Swaps in a minibinder against allophycocyanin subunit alpha-B

The surface this 63-residue minibinder covers is a patch of helices and loops on allophycocyanin subunit alpha-B, a light-harvesting protein of cyanobacteria. All structures and binding effects here are computed, not measured.

Target: MPLSERAQQLIPKARIISFANWPYQQAAIAVWQQADDQTRYLSDSDLDTIVNLEPDLLVSIQQARKLRHNANIIVDNARQALLSQFPTIFQPGGALHPPYRAEACWRDFWNFLRCITYGVAGQQIPYTSAEGLENMRLLYQELQVPLGAMISGLEALKQYSLDYFSDSEKTAIAPYFDHLITVMKKF

Starting binder, the first lead: MKKYILYNSEDAYLNDPDGLNGPKLEFEVDDDDEDFDAEEYMASFGFDFGFYVDEDGEFHKVR

The predicted pose of the binder on its target:
Amino acid sequence: MPLSERAQQLIPKARIISFANWPYQQAAIAVWQQADDQTRYLSDSDLDTIVNLEPDLLVSIQQARKLRHNANIIVDNARQALLSQFPTIFQPGGALHPPYRAEACWRDFWNFLRCITYGVAGQQIPYTSAEGLENMRLLYQELQVPLGAMISGLEALKQYSLDYFSDSEKTAIAPYFDHLITVMKKF
Amino acid sequence: MKKYILYNSEDAYLNDPDGLNGPKLEFEVDDDDEDFDAEEYMASFGFDFGFYVDEDGEFHKVR
């Protein structure tokens, strides 16, 4: 059977980014909004525009750029960690089988990292919508997403992402990952 | 068996040198899998461009 009617109604509502109360010019917010509407990372042009409008964000924007540059490797490392840690979940009868369910999982990790890069660039926690997160929780229940595996995946994303940063930078960046981990533990 | 190839957008299919739109997704779907609907899948995960390759090697757009 195709997706349930409930899942179909929840999918468009499970957009988790929020720019509410971000203390920046609307022209800068519009750059983030366009990227989120297109489900993409911020480009170099996007980041340059934001820094020109909000110069105090220069350092955090370079941190977001580094995450973007390494995003495919970071997600692939998290994928390999999950395949090793939960091998049966990806086999026939498992929660992330057939293979298109597993591919959706890797897409979710890529999107979680994308959302994290927005928050890092803007120095904003939360970078998420409470309503969007609640809808994602309900969608994960409807689709029977294996929460233990997803939480482990977010932990892996955190570890592999932080490996690109110094110890002092890790302290500044870790909370963006911990925000999503803490939220998903309450799903 | 159909092999699906999905991209964030047609632009990502044509050119995405900065990797902004993520890697393409490739997977095979058994022809008797009644739970899979390619348009629903693409809408659910934000893919705007996709095709599948049939057993003769012919490409078919999903949309």
């Amino acid at each position: 059977m195709p997706l349930s009617e409930r899942a179909q109604q929840l999918i468009p509502k499970a957009r988790i980014i929020s720019f509410a109360n971000w203390p920046y010019q609307q022209a800068a917010i519009a750059v983030w909004q366009q990227a989120d509407d297109q489900t993409r990372y911020l480009s170099d042009s996007d980041l340059d525009t934001i820094v020109n409008l909000e110069p105090d964000l220069l350092v955090s924007i370079q941190q977001a750029r580094k995450l973007r540059h390494n995003a495919n490797i970071i997600v692939d490392n998290a994928r390999q960690a999950l395949l090793s840690q939960f091998p049966t979940i990806f086999q026939p009868g498992g929660a992330l089988h057939p293979p298109y369910r597993a591919e959706a999982c890797w897409r979710d990790f890529w999107n979680f990292l994308r959302c994290i890069t927005y928050g890092v660039a803007g120095q904003q926690i939360p970078y998420t919508s409470a309503e969007g997160l609640e809808n994602m929780r309900l969608l994960y229940q409807e689709l029977q997403v294996p929460l233990g595996a997803m939480i482990s995946g977010l932990e892996a994303l955190k570890q592999y992402s932080l490996d690109y940063f110094s110890d002092s930078e890790k302290t500044a960046i870790a909370p963006y990952f911990d925000h999503l981990i803490t939220v998903m533990k309450k799903f | 068996m159909k092999k699906y190839i999905l991209y964030n957008s047609e632009d990502a299919y044509l050119n995405d040198p900065d990797g902004l739109n993520g890697p393409k997704l490739e997977f095979e779907v058994d022809d008797d899998d009644e739970d899979f609907d390619a348009e629903e899948y693409m809408a659910s995960f934000g893919f705007d461009f996709g095709f599948y390759v049939d057993e003769d090697g012919e490409f078919h757009k999903v949309r």

1. Is D18E+S44A bad news for binding? No, predicted binding rises sharply, and this mutant becomes the current lead. Binder loop residue D18 has no steady contact, whereas E18 rests against target S43 and D44, hydrogen-bonds to the D44 backbone and forms a salt bridge with target R68. Its extra reach may outweigh the nearby negative charge of D44. In the binder's second helix, A44 meets target I11 just as serine does. Binder N8 loses a hydrogen bond to target T39. The gain belongs to the pair, since neither swap is made alone.

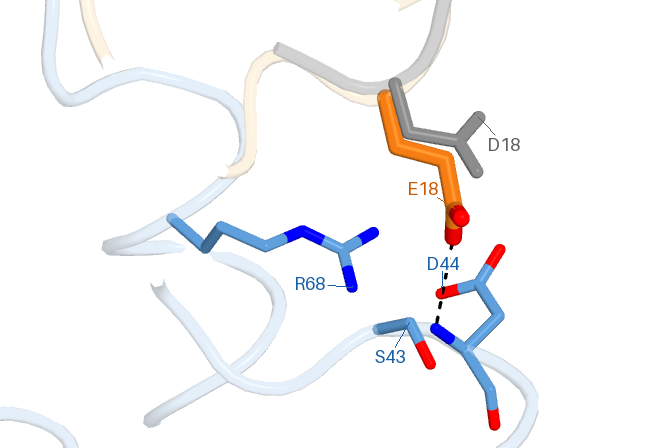
D18E beside target S43, D44 and R68, with the old side chain gray, the new one orange and target residues blue. The close-ups each come from a single predicted structure, whose polar contacts are dashed; the text goes by what most predictions agree on, which may be fewer bonds.

2. Which way does L20M shift affinity? Downward, by prediction. Both loop residues make a backbone hydrogen bond with target Y41, but leucine nestles against target R40, Y41, S43 and R68, and methionine only against S43. The E18 salt bridge also disappears. Branched leucine probably fills this spot better.

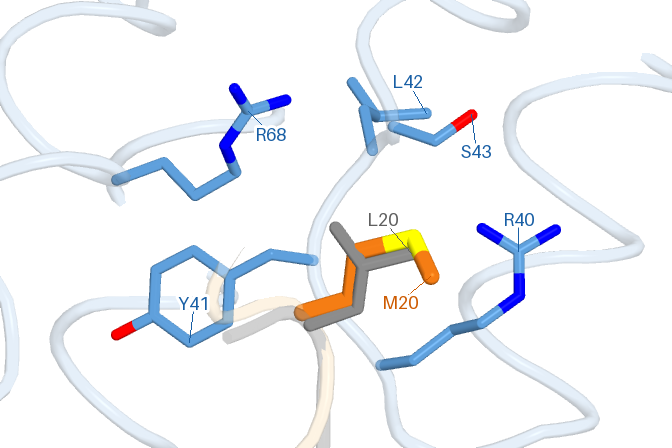
L20M among target R40, Y41, L42, S43 and R68.

3. Does D35W help or hurt? Neither, in the model, so D35 stays. Tryptophan in this loop still lies against target M1 but lacks aspartate's backbone hydrogen bond to it, suggesting that the bond is dispensable.

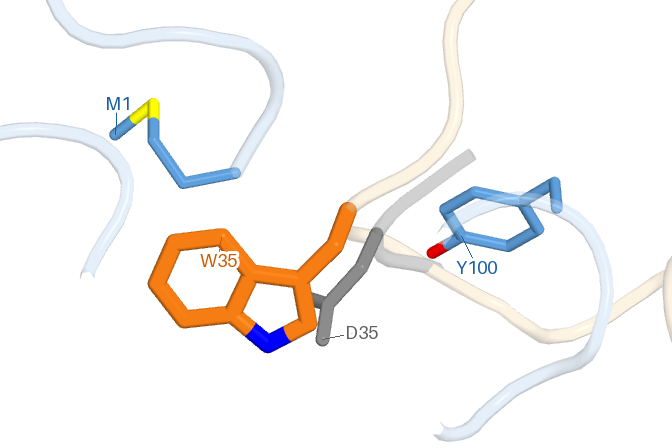
D35W with target M1 and Y100.

4. Any binding penalty from E18Y+F47W? Yes, a large predicted one. In the current lead, these loop positions hold the salt bridge to target R68 (E18) and lean on target R107 (F47). The mutant cannot be placed reliably on the target, so contacts cannot show which bulkier residue is responsible.

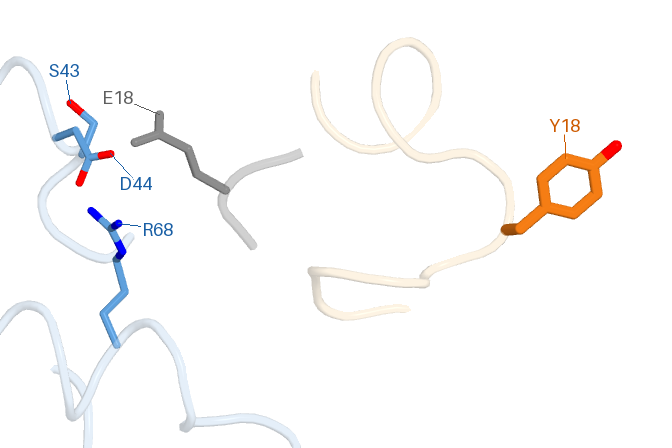
E18Y laid onto the earlier design's pose, with target S43, D44 and R68.

5. What is the expected binding consequence of E34Q? None. Binder E34 only grazes target P2 from its loop, and glutamine finds no lasting partner, so the charge seems unimportant. E34 stays.

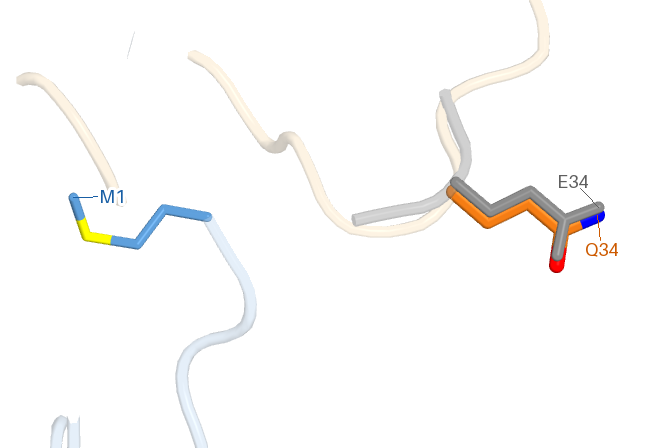
E34Q with target M1.

6. What would you expect G22Y to do to binding strength? Probably weaken it greatly. The loop glycine brushes target N72, R107 and W110, while tyrosine lies against target Q38 and R40 in a shifted pose. Binder N21, P23 and L25 gain contacts, but N8 loses its hydrogen bonds to target Q38 and R107, and E18 leaves target S43. The original pose may have no room for a ring here.

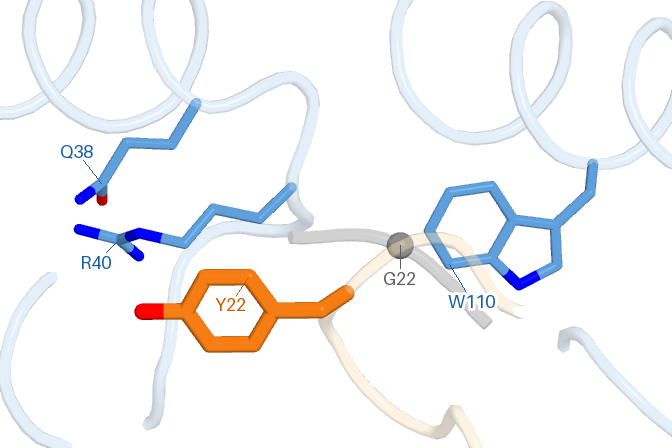
G22Y with target Q38, R40 and W110, the old binder laid onto the new pose.

7. Frankly, is N21Y bad news? No, modelled binding improves, and this mutant is now the current lead. The loop residue keeps its backbone hydrogen bond to target R107 and adds packing against target R40. Aromatic rings sit well against arginine, which may offset the hydrogen bonds lost from binder N8 to target Q38 and R107, and from binder F45 to R107.

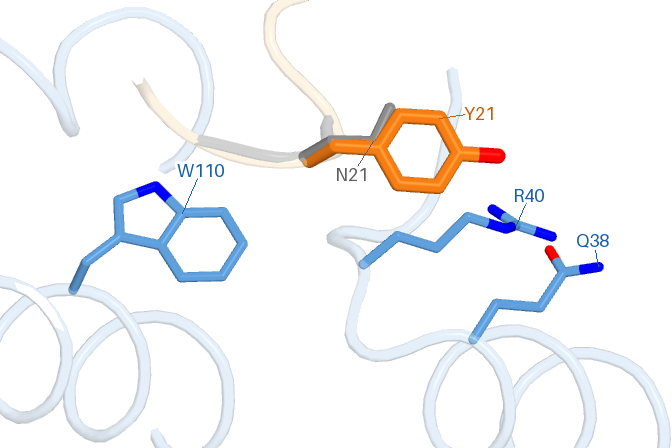
N21Y with target Q38, R40 and W110.

8. In which direction does E34Y move affinity? Neither; predicted affinity is about the same, and the swap is dropped. Glutamate only skims target M1, and tyrosine makes no steady contact, as expected at the fringe of an interface.

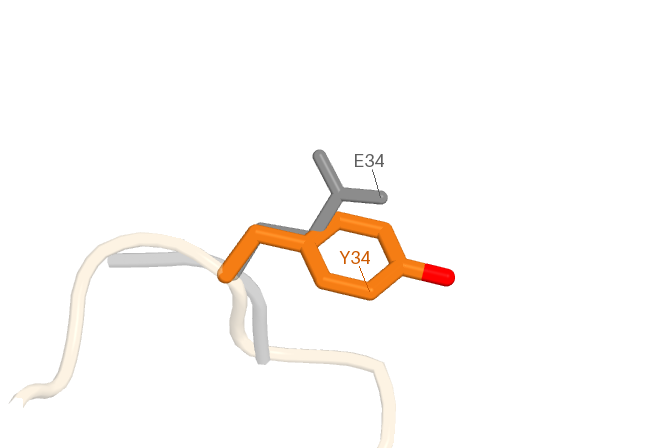
E34Y, with no target residue close enough to draw.

9. Is A43L a help or a hindrance? Neither, as computed, so A43 stays. Both residues scarcely reach target I11 from the binder's second helix, and the added hydrophobic bulk apparently goes unused.

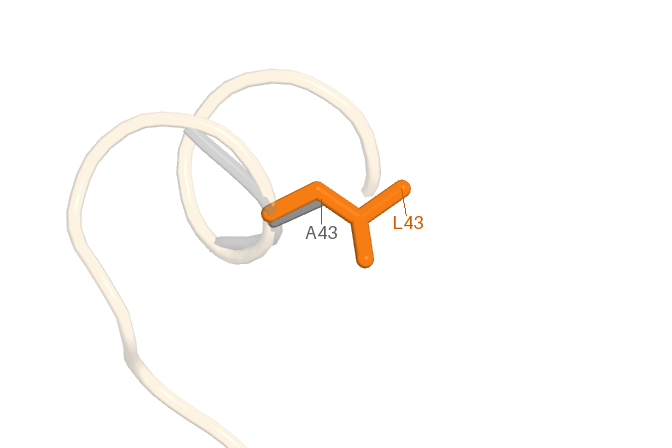
A43L, with no target residue near enough to show.

10. Does A44K carry a binding penalty? Yes, a heavy one in the model. Binder A44 sits against target I11, and the mutant has no trustworthy pose from which to read new contacts. A long, charged lysine plausibly fits poorly against a hydrophobic spot that accepts both alanine and serine.

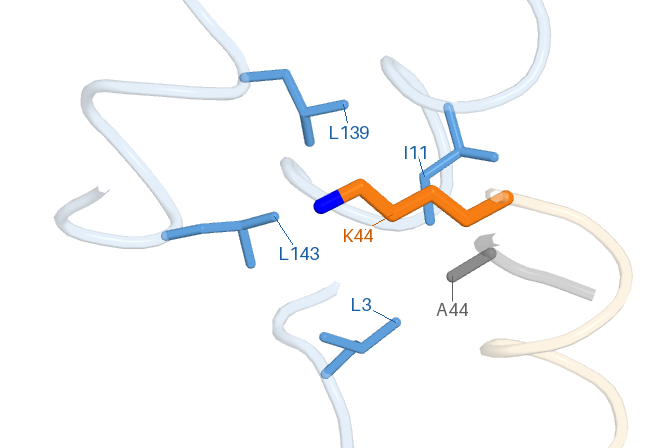
A44K with target L3, I11, L139 and L143.

11. What verdict describes the predicted effect of N8F+Y21N? Decline, and a steep one. Binder loop residue N8 lightly touches target Q38, T39 and R107, and phenylalanine settles against the first two. Returning to N21 keeps the backbone bond to R107 but gives up packing on target R40. That undoes an earlier gain and probably explains part of the drop, though the share due to F8 is unknown.

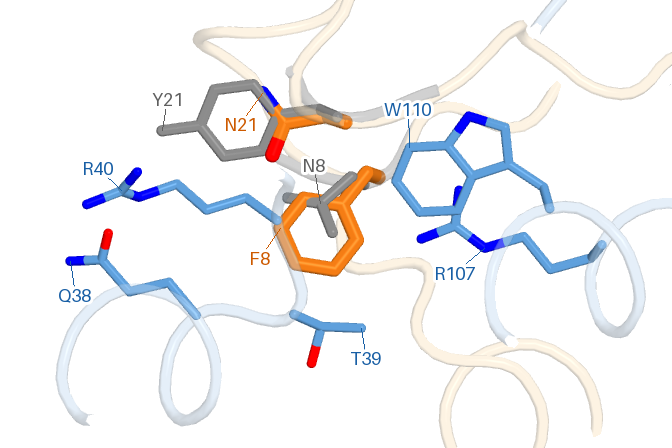
N8F+Y21N with target Q38, T39, R40, R107 and W110.

12. What, if anything, should we expect N8H to do to binding? Probably strengthen it, and the mutant takes over as the current lead. In place of asparagine's glancing contacts, histidine hydrogen-bonds to the backbone of target Q38 and T39. Binder E18 also gains a backbone hydrogen bond to target R68. The polar ring seems well suited to reaching this target loop.

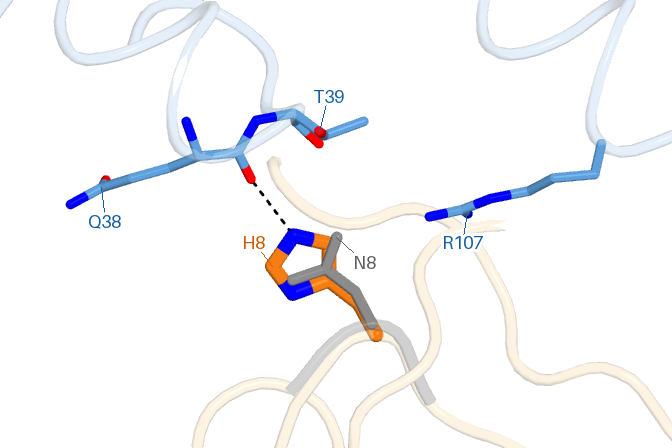
N8H with target Q38, T39 and R107.

13. Is L20H+E34N bad news for binding? Yes, predicted binding suffers badly. H20 keeps leucine's backbone bond and packing with target Y41 but loses target S43, and E18 loses its backbone bond to target R68. N34 gives up only a faint touch on target M1. Since other swaps at 34 are neutral, replacing the hydrophobic leucine is the likelier cause.

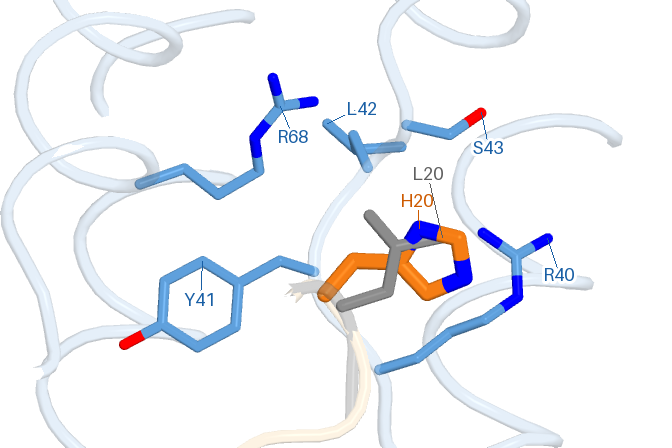
L20H among target R40, Y41, L42, S43 and R68.

14. Where does P23Q send affinity? Far downward, by prediction. Binder P23 rests on target N72, while the mutant's placement is too uncertain to give contacts. Proline's rigidity may hold this loop in a shape that flexible glutamine cannot maintain.

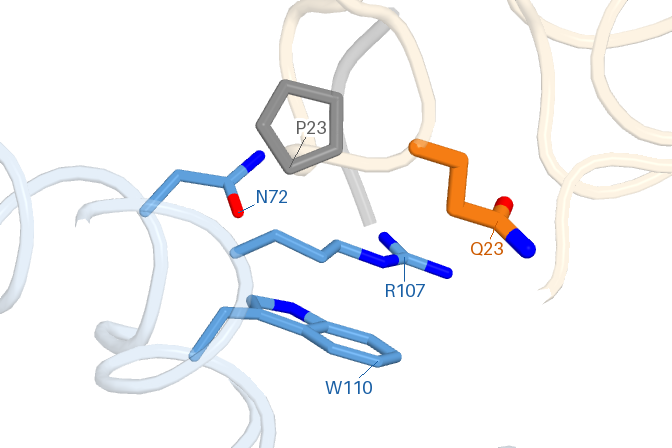
P23Q laid onto the earlier design's pose, with target N72, R107 and W110.

15. Does E18D+E26R help or hurt? It hurts predicted binding. D18 loses glutamate's packing, hydrogen bonds and salt bridge to target R68, yet stays near the negative target D44. On the binder's second strand, position 26 hardly meets target E103 with either charge, and elsewhere P23 gains contact with target W110. The shorter acid is the likelier cause, though it is not tested alone.

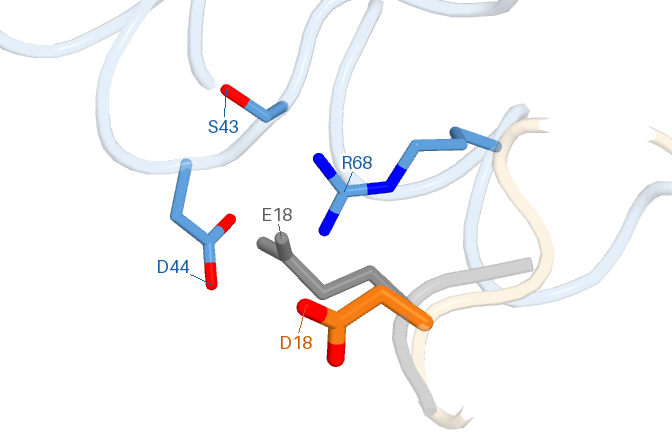
E18D with target S43, D44 and R68.

16. Any penalty from H8D+Y41F? Yes, computed binding falls a long way. D8 trades histidine's bonds to target Q38 and T39 for a salt bridge with target R107. In the binder's second helix, F41 still lies against target Y100 and A104 but, lacking tyrosine's hydroxyl, no longer hydrogen-bonds to their backbone. Binder E18 and Y21 lose backbone bonds, G46 gains one, and P23 moves from target N72 to W110. Either swap could be responsible.

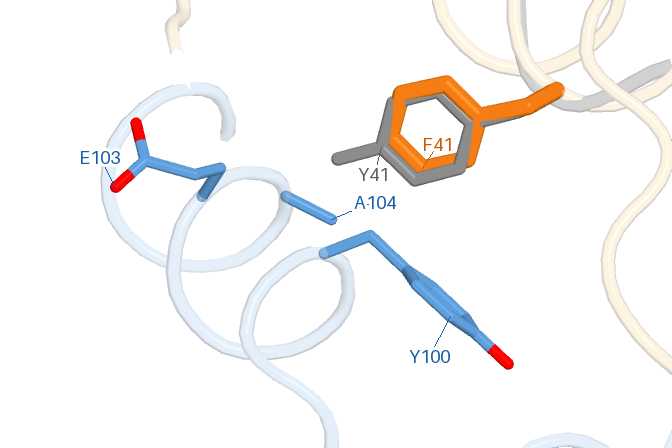
Binder Y41F with target Y100, E103 and A104.

The best design overall is mutant 12, which carries N8H+D18E+N21Y+S44A and is predicted to bind far better than the start, with a confidently modelled interface.

Final sequence: MKKYILYHSEDAYLNDPEGLYGPKLEFEVDDDDEDFDAEEYMAAFGFDFGFYVDEDGEFHKVR

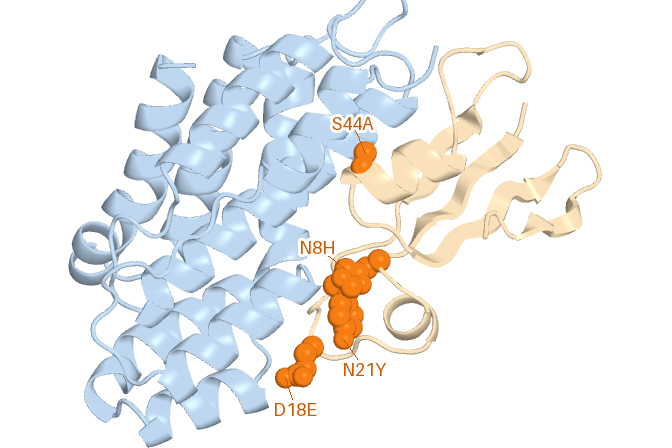
The final complex, with the target pale blue, the binder pale orange and side chains that differ from the start as orange spheres.

What does this target want from a binder? The predictions favor a closely fitted loop: a long acid at 18 to reach target R68, leucine at 20 against target Y41 and S43, tyrosine at 21 against target R40, then glycine and proline at 22 and 23. They also favor histidine at 8 to bond with the target backbone, and a small residue at 44 facing target I11.

A second cluster, binder F27, V29, D33, F36 and Y41, gathers around target Y100, while binder E40 bonds to target L3 and Q8, and binder F47 meets target R107. None of these is swapped alone, so the case for keeping them rests mainly on modelled contacts.

The swaps tried at 34, 35 and 43 make little predicted difference. The predictions disfavor methionine at 20, a large ring at 22, glutamine at 23 and lysine at 44, and, less certainly, histidine at 20, a shorter acid at 18 or loss of the hydrogen bonds from 8 and 41.